# Mutations at the interface of a nanobody with DNA polymerase V

Target sequence, from DNA polymerase V of Enterobacterales: MPRDYEIKGAFLQAISRDGRGRQVVTTGTFQRNLEAVNHIWTLQQCNQWIRREQNMFRELVTDGGENRTYALMNMGYVR

Starting nanobody (VHH) sequence: QVQLQESGGGLVQPGGSLRLSCAASGRIYSALSSSWFRQAPGKEREFVAVANYVLGITFYADSVQGRFTVSRDDAKNTVYLQMNSLKPEDTAVYYCAIRMRDSSGRLEQYWGQGTQVTVSA

The predicted pose of the binder on its target:
């Protein structure tokens, strides 16, 4: 039986900063981390999990491919 | 190039403790995360722990929660896994992994060679 906590672990291992200082994950890095613990997912499966389970991350740019970039959205007051 | 060396493994009785070390032998400017994995004979490699330094979050496998603690000593360029209340089921080879950017700015993951932990009465 797969260990569901390994999926979150793989996601947390994938969080980095981009050149603008945003906290980001790419689907490809998440996928590679899952492979390290024998979860062989497609990029589409990875994207579905991220959208369902990591609500604080939003997709930055879509180019039509499945290797996407998600950024942690900051919460602040609207002026 | 960064190379990682684990140490601190060995034979210990149930209920005992060990501290694993993961020392980098190359230049490390910033780690983004550090992780520990383990693999027992005849089993698939499994996740043990991650510390993500970008968000300041630690996260543990259910089977080790409350018994294992990750930490880092920045001055020594070393990551630790403190293992308390060890059980026979913790017997495995333990691997560390560190994610960081290389000198070209590419995001890379570096792996150690592993250290054996054996918990036996």
């Amino acid at each position: 039986m797969p260990r569901d906590y390994e999926i979150k672990g793989a996601f947390l291992q994938a969080i980095s900063r981009d050149g603008r200082g945003r906290q980001v994950v790419t689907t490809g890095t998440f996928q590679r981390n899952l492979e390290a613990v024998n979860h062989i997912w497609t990029l589409q499966q990875c994207n579905q999990w991220i959208r369902r389970e990591q609500n604080m991350f939003r997709e930055l740019v879509t180019d039509g491919g499945e290797n996407r970039t998600y950024a942690l959205m900051n919460m602040g007051y609207v002026r | 190039q960064v190379q990682l060396q684990e140490s601190g493994g060995g034979l210990v009785q149930p209920g005992g403790s060990l501290r694993l070390s993961c020392a980098a032998s190359g230049r490390i400017y910033s780690a983004l995360s550090s992780s520990w994995f383990r693999q027992a004979p005849g089993k698939e490699r499994e996740f043990v722990a991650v510390a993500n330094y970008v968000l300041g979050i630690t996260f543990y496998a259910d089977s080790v929660q409350g018994r294992f603690t990750v930490s880092r000593d920045d001055a020594k360029n070393t990551v630790y896994l403190q293992m308390n209340s060890l059980k026979p089921e913790d017997t495995a080879v333990y691997y560390c992994a560190i994610r960081m950017r290389d000198s070209s700015g590419r995001l890379e993951q570096y792996w150690g060679q592993g250290t054996q932990v054996t918990v036996s009465a």

Residues are numbered sequentially along each chain, not by an antibody scheme. All structures and binding outcomes are computed; none is measured.

The site includes a target helix carrying Tyr5, Gly9, Leu12 and Gln13, the following Ile15, strand residues Ser16, Arg17 and Gln23, and a helix carrying Asn33, Ala36 and Val37. The starting nanobody meets it with its three binding loops (CDR1, CDR2 and CDR3) and part of its framework.

## CDR2 against the helix and strands

The first candidate combines p.Leu55Pro and p.Arg101Lys. Binder Leu55 rests against target Ile15 and Gln23, while Arg101 in CDR3 hydrogen-bonds to the backbone of target Arg17. Following these mutations, the binder is predicted to bind far less tightly, and the starting design stays. The variant cannot be placed reliably. Proline may distort CDR2, or lysine may lose the hydrogen bond.

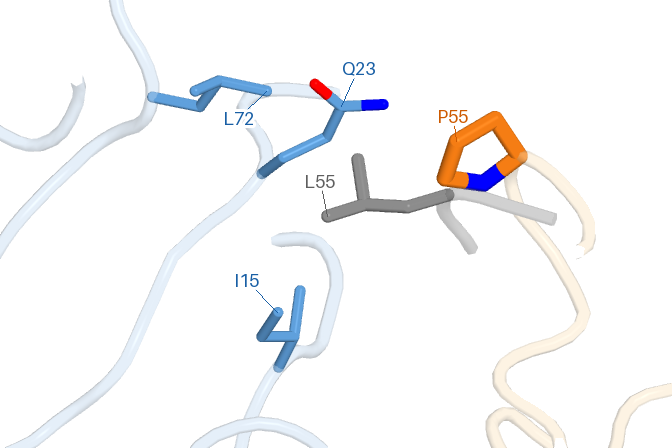
The p.Leu55Pro mutation is overlaid on the earlier pose, with the old side chain gray, the new one orange, and target Ile15, Gln23 and Leu72 blue. Each close-up shows one of several predicted models, with close polar atoms joined by dashes; some don't hold up in repeat predictions, and the text doesn't count them.

The next candidate carries p.Val50Phe and p.Phe59Trp. Binder Val50 contacts target Leu12 and Gln13, and binder Phe59 lies across target Tyr5, Lys8, Gly9 and Leu12. Versus the starting design, modelled binding is much weaker, and the pair is dropped. No dependable complex emerges, possibly because the larger rings crowd the helix.

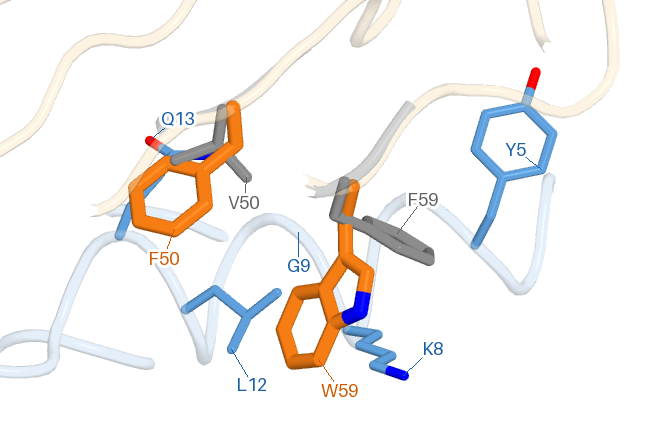
Mutations p.Val50Phe and p.Phe59Trp are overlaid on the earlier pose beside target Tyr5, Gly9, Leu12 and Gln13.

Alone, p.Phe59Met replaces that same ring over the target helix. The prediction is a large regression, so Phe59 stays. The variant's position is uncertain. Target Gly9 has no side chain and plausibly leaves a flat patch that a phenyl ring covers better than flexible methionine.

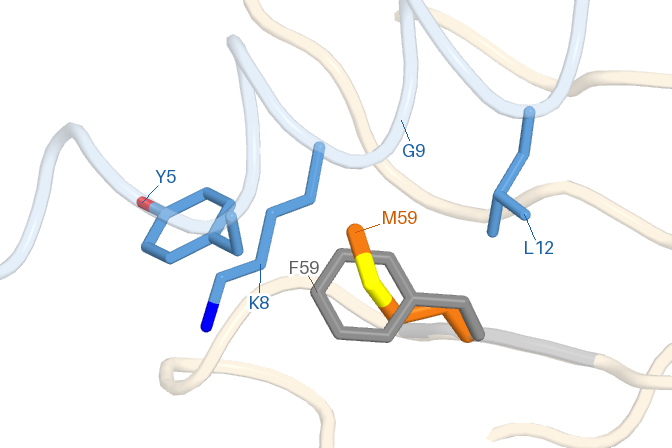
The p.Phe59Met mutation appears with target Tyr5, Lys8, Gly9 and Leu12.

## CDR1 and CDR3 near target Gln13 and Ser16

Mutations p.Ser35Lys and p.Leu107Lys replace binder residues touching target Gln13 and Ser16, respectively. They are expected to weaken the complex greatly and are not kept. No reliable arrangement is found. Either lysine could be too long for its space or costly to bury without an acidic partner.

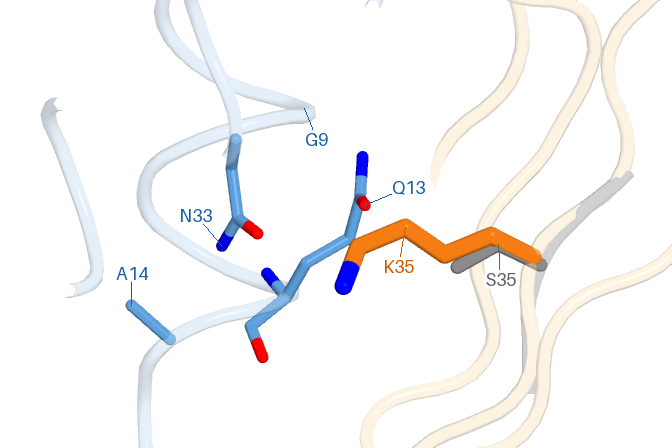
The p.Ser35Lys mutation is overlaid on the earlier pose near target Gly9, Gln13, Ala14 and Asn33.

Another candidate pairs p.Leu32Tyr with p.Arg106Pro. Binder Leu32 touches target Ser16, whereas binder Arg106 has no lasting contact. The computed verdict is an improved binder, which becomes the best design so far. Tyr32 still meets Ser16, and Pro106 forms no steady contact. Binder Ser33 and Arg99 gain hydrogen bonds to the backbones of target Gln13 and Ala14, while bonds from binder Val54, Arg99 and Arg101 to target Gln23, Asn33 and Arg17, respectively, disappear. Proline may stiffen CDR3, but neither mutation can be credited alone.

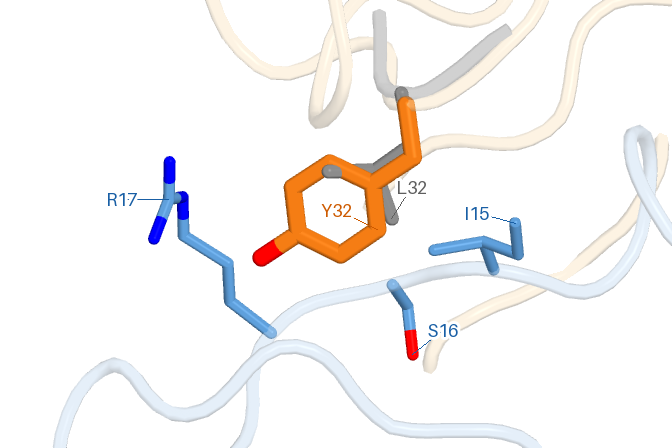
The p.Leu32Tyr mutation appears beside target Ile15, Ser16 and Arg17.

## CDR2 around target Leu12 and Ile15

Mutations p.Val50Tyr and p.Ile57Leu replace the binder valine against target Leu12 and Gln13 and an isoleucine that only grazes Leu12. This binder is predicted to hold the target far less tightly than the best design so far and is discarded. Its placement is unresolved. As with phenylalanine, a ring at position 50 may be too bulky.

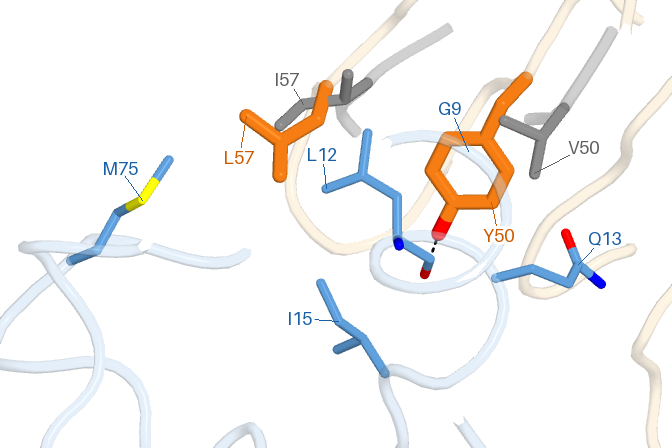
Mutations p.Val50Tyr and p.Ile57Leu appear with target Leu12, Gln13, Ile15 and Met75.

The following candidate combines p.Val50Thr, at the same helix contact, with p.Val54Asp. Binder Val54 nestles among target Ile15, Ser16, Arg17 and Gln23. Versus the best design so far, computed binding is much weaker, and both valines stay. The model settles on no trustworthy complex. Both replacements are close to valine in size, suggesting that polarity is the difficulty.

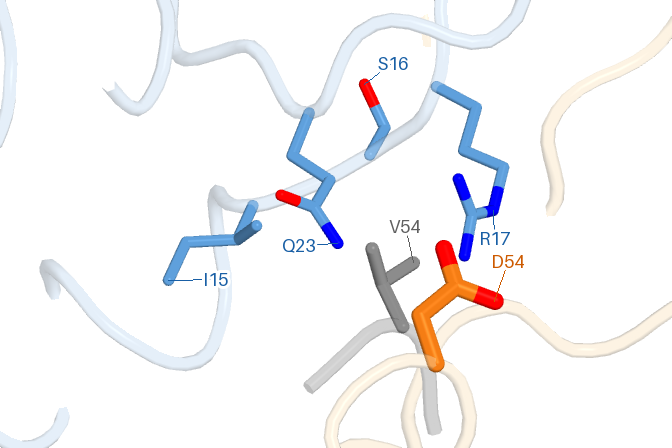
The p.Val54Asp mutation is overlaid on the earlier pose among target Ile15, Ser16, Arg17 and Gln23.

Next, p.Val50Arg accompanies p.Asn52Lys. Beside the Val50 contact, binder Asn52 hydrogen-bonds to the backbones of target Leu12 and Ile15. The result is a large predicted regression, and neither is retained. Contacts cannot be assigned, but long cationic side chains probably fit poorly so close to the target backbone.

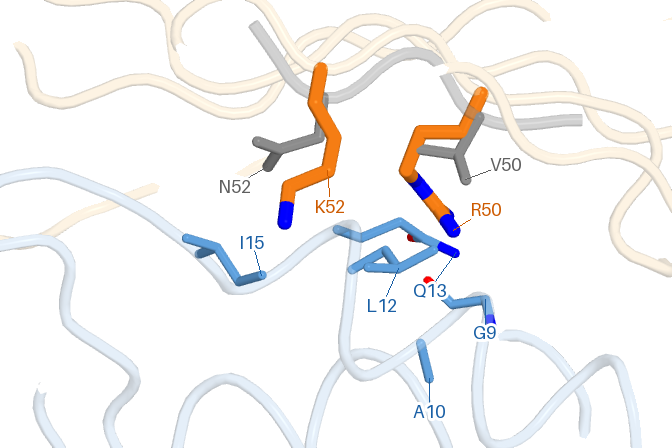
Mutations p.Val50Arg and p.Asn52Lys are overlaid on the earlier pose near target Leu12, Gln13 and Ile15.

## Polar contacts at the end of the helix

The single mutation p.Ser35Asn enlarges the binder residue against target Gln13. It is expected to weaken the complex substantially, so serine stays. Asn35 still touches Gln13, but binder Ser33 loses its hydrogen bond to that residue's backbone. The added bulk may nudge CDR1 out of position.

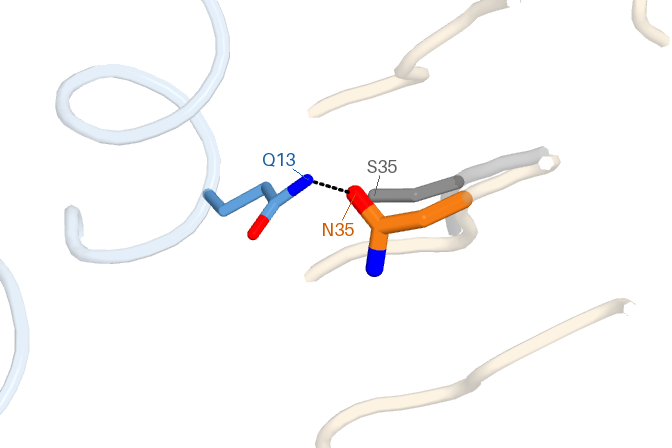
The p.Ser35Asn mutation appears against target Gln13.

Mutations p.Asn52Ser and p.Arg99Pro replace binder residues that hydrogen-bond to the target backbone, the former at Leu12 and Ile15, the latter at Ala14. The modelled verdict is a severely impaired binder, which is set aside. Ser52 only brushes target Leu12 and Ile15, and Pro99 only brushes target Gln13. Binder Ser35, Glu44 and Ile57 gain contacts, but Ser33 and Phe47 lose hydrogen bonds and Leu55 leaves target Gln23. The lost anchoring likely outweighs the gains.

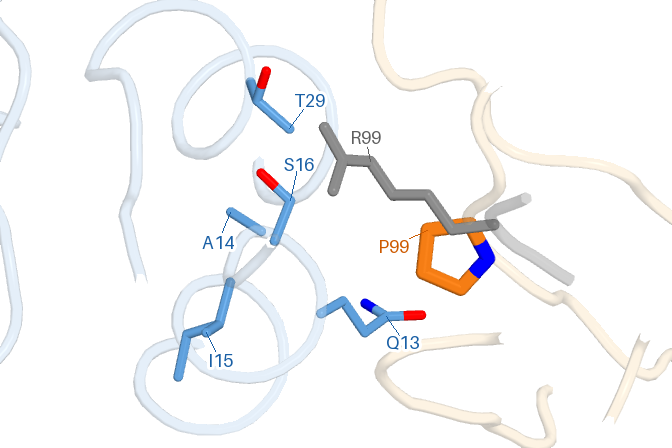
The p.Arg99Pro mutation appears with target Gln13, Ala14, Ser16 and Thr29.

## The helix-to-strand junction

Mutation p.Tyr32Asp replaces the binder ring resting on target Ser16. Following it, the binder is predicted to bind more tightly and becomes the best design so far. Asp32 keeps the Ser16 contact, and nothing else changes, so the contacts do not explain the gain. Attraction to nearby target Arg17 is one possibility.

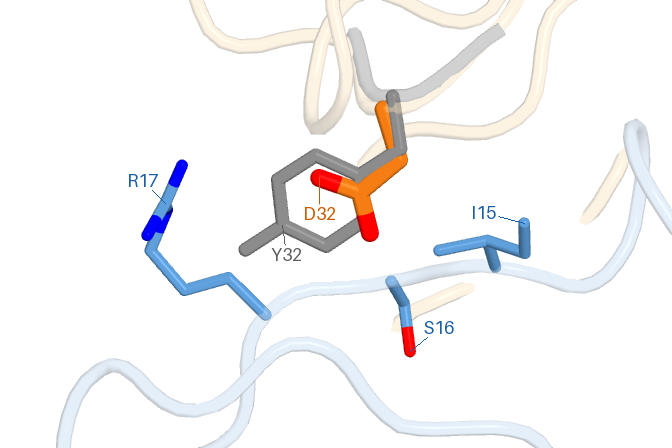
The p.Tyr32Asp mutation appears beside target Ile15, Ser16 and Arg17.

Mutation p.Val54Arg alters the binder residue that contacts target Ile15, Ser16, Arg17 and Gln23 and makes a backbone hydrogen bond with Arg17. Versus the best design so far, predicted binding is far weaker, and valine stays. No credible binding mode is found. Together with the aspartate candidate, this suggests a preference for a compact, uncharged side chain.

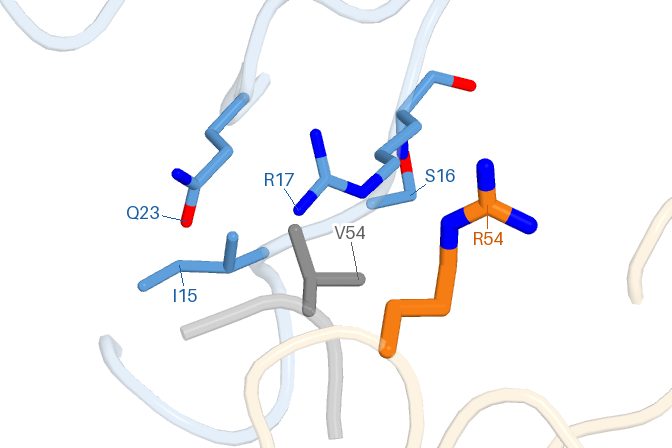
The p.Val54Arg mutation appears among target Ile15, Ser16, Arg17 and Gln23.

Mutations p.Ser35Gly and p.Asn52Ile remove the binder side chain against target Gln13 and the amide bonded to target Leu12 and Ile15. The computed outcome is a steep regression, and the pair is rejected. The bound geometry is uncertain. Isoleucine's side chain cannot form hydrogen bonds, and glycine may loosen CDR1.

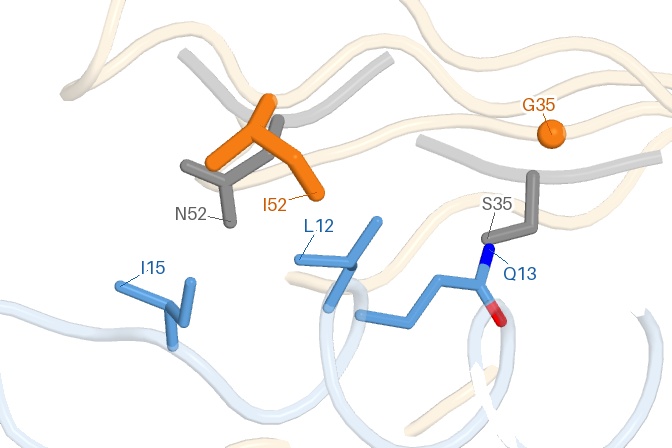
Mutations p.Ser35Gly and p.Asn52Ile appear with target Leu12, Gln13 and Ile15.

Mutations p.Asp32Gln and p.Asn52Leu change the binder's contact with target Ser16 and that same amide. They are expected to weaken the complex sharply and are not carried forward. The model again gives no reliable placement. Losing Asn52 is the likelier cause, since every candidate lacking it fares badly, although none isolates it.

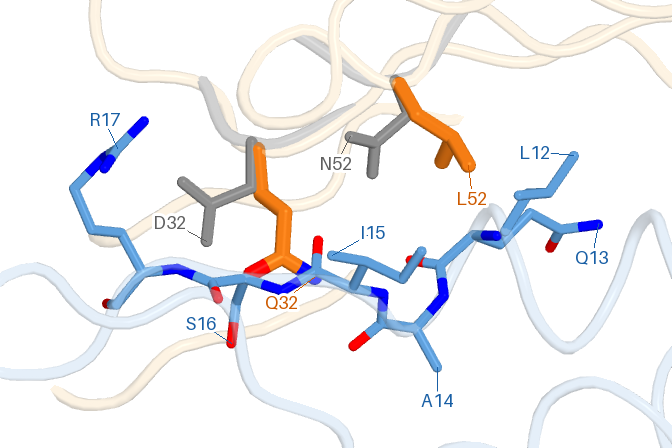
Mutations p.Asp32Gln and p.Asn52Leu are overlaid on the earlier pose along target Leu12 through Arg17.

## The CDR2 tip and CDR3

The next candidate combines p.Leu55Val and p.Arg99Asn. Binder Leu55 now touches target Ile15, Gln23 and Tyr77, and binder Arg99 bonds to the backbone of target Ala14. The predicted verdict is an improved binder, the new best design so far. Val55 contacts target Ile15 and Val78, while Asn99 only skims target Gln13, Arg32 and Asn33. Binder Ile57 trades target Tyr77 for Leu12 and Val78, and binder Val54 regains its backbone bond with target Gln23, although binder Ser33 and Arg45 lose hydrogen bonds. CDR2 may sit more snugly, but either mutation could be responsible.

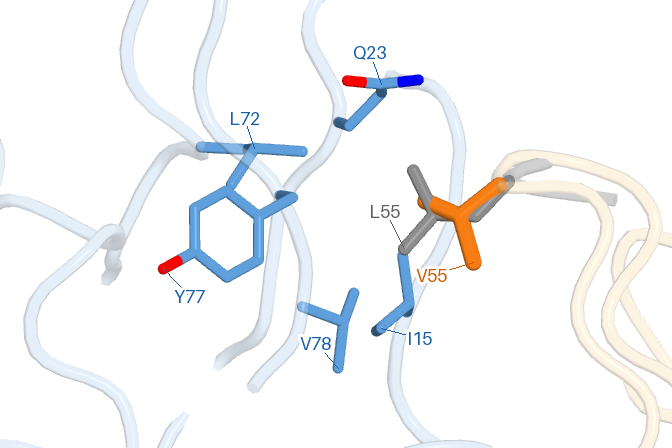
The p.Leu55Val mutation appears with target Ile15, Gln23, Tyr77 and Val78.

Mutations p.Asn99Val and p.Leu107Phe replace that lightly engaged asparagine and a binder leucine that contacts target Ala14 and Ser16 and makes a backbone hydrogen bond with target Arg32. This binder is predicted to bind less tightly and is not kept. Val99 merely grazes target Gln13, and Phe107 target Ser16 and Arg17. Binder Asp32 and Val55 gain contacts, but Arg101 and Gln109 lose their hydrogen bonds, suggesting that CDR3 is displaced.

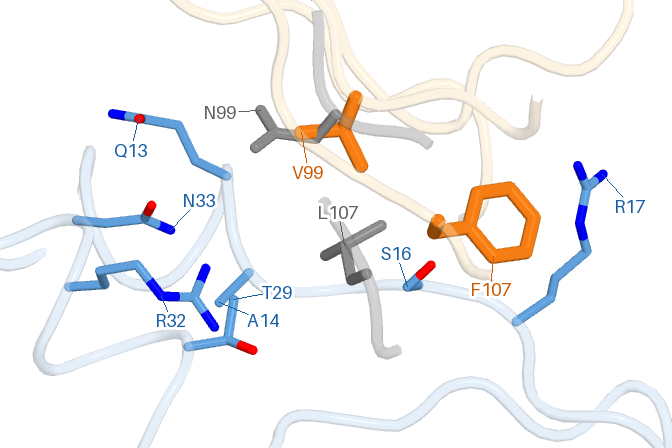
Mutations p.Asn99Val and p.Leu107Phe appear with target Gln13, Ala14, Ser16, Arg17 and Arg32.

## The whole interface

The best design overall carries p.Leu32Asp, p.Leu55Val, p.Arg99Asn and p.Arg106Pro and is predicted to bind far better than the start.

Its sequence is: QVQLQESGGGLVQPGGSLRLSCAASGRIYSADSSSWFRQAPGKEREFVAVANYVVGITFYADSVQGRFTVSRDDAKNTVYLQMNSLKPEDTAVYYCAINMRDSSGPLEQYWGQGTQVTVSA

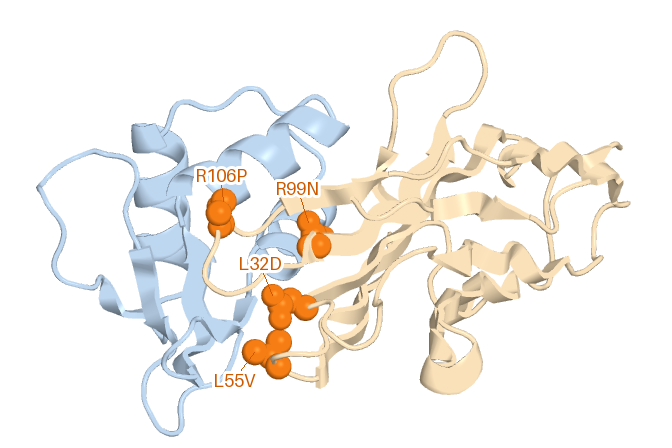
The final complex shows the target in pale blue, the binder in pale orange, and side chains that differ from the start as orange spheres.

The predictions favor a closely fitted, largely nonpolar CDR2 on the binder: Phe59 over the target helix, compact valines at 50, 54 and 55, and the Asn52 amide bonded to the target backbone. Binder Phe37 and Phe47 add framework contacts, though neither is varied. In the other loops, the predictions favor small Ser35, aspartate over tyrosine at 32, and a CDR3 that retains the nonpolar contact of Leu107 and the hydrogen bonds of Arg101 and Gln109.

Single mutations argue against methionine at 59, arginine at 54 and asparagine at 35. Paired mutations argue, less directly, against bulk or polarity at 50, replacing Asn52, and putting lysine or proline at these close contacts.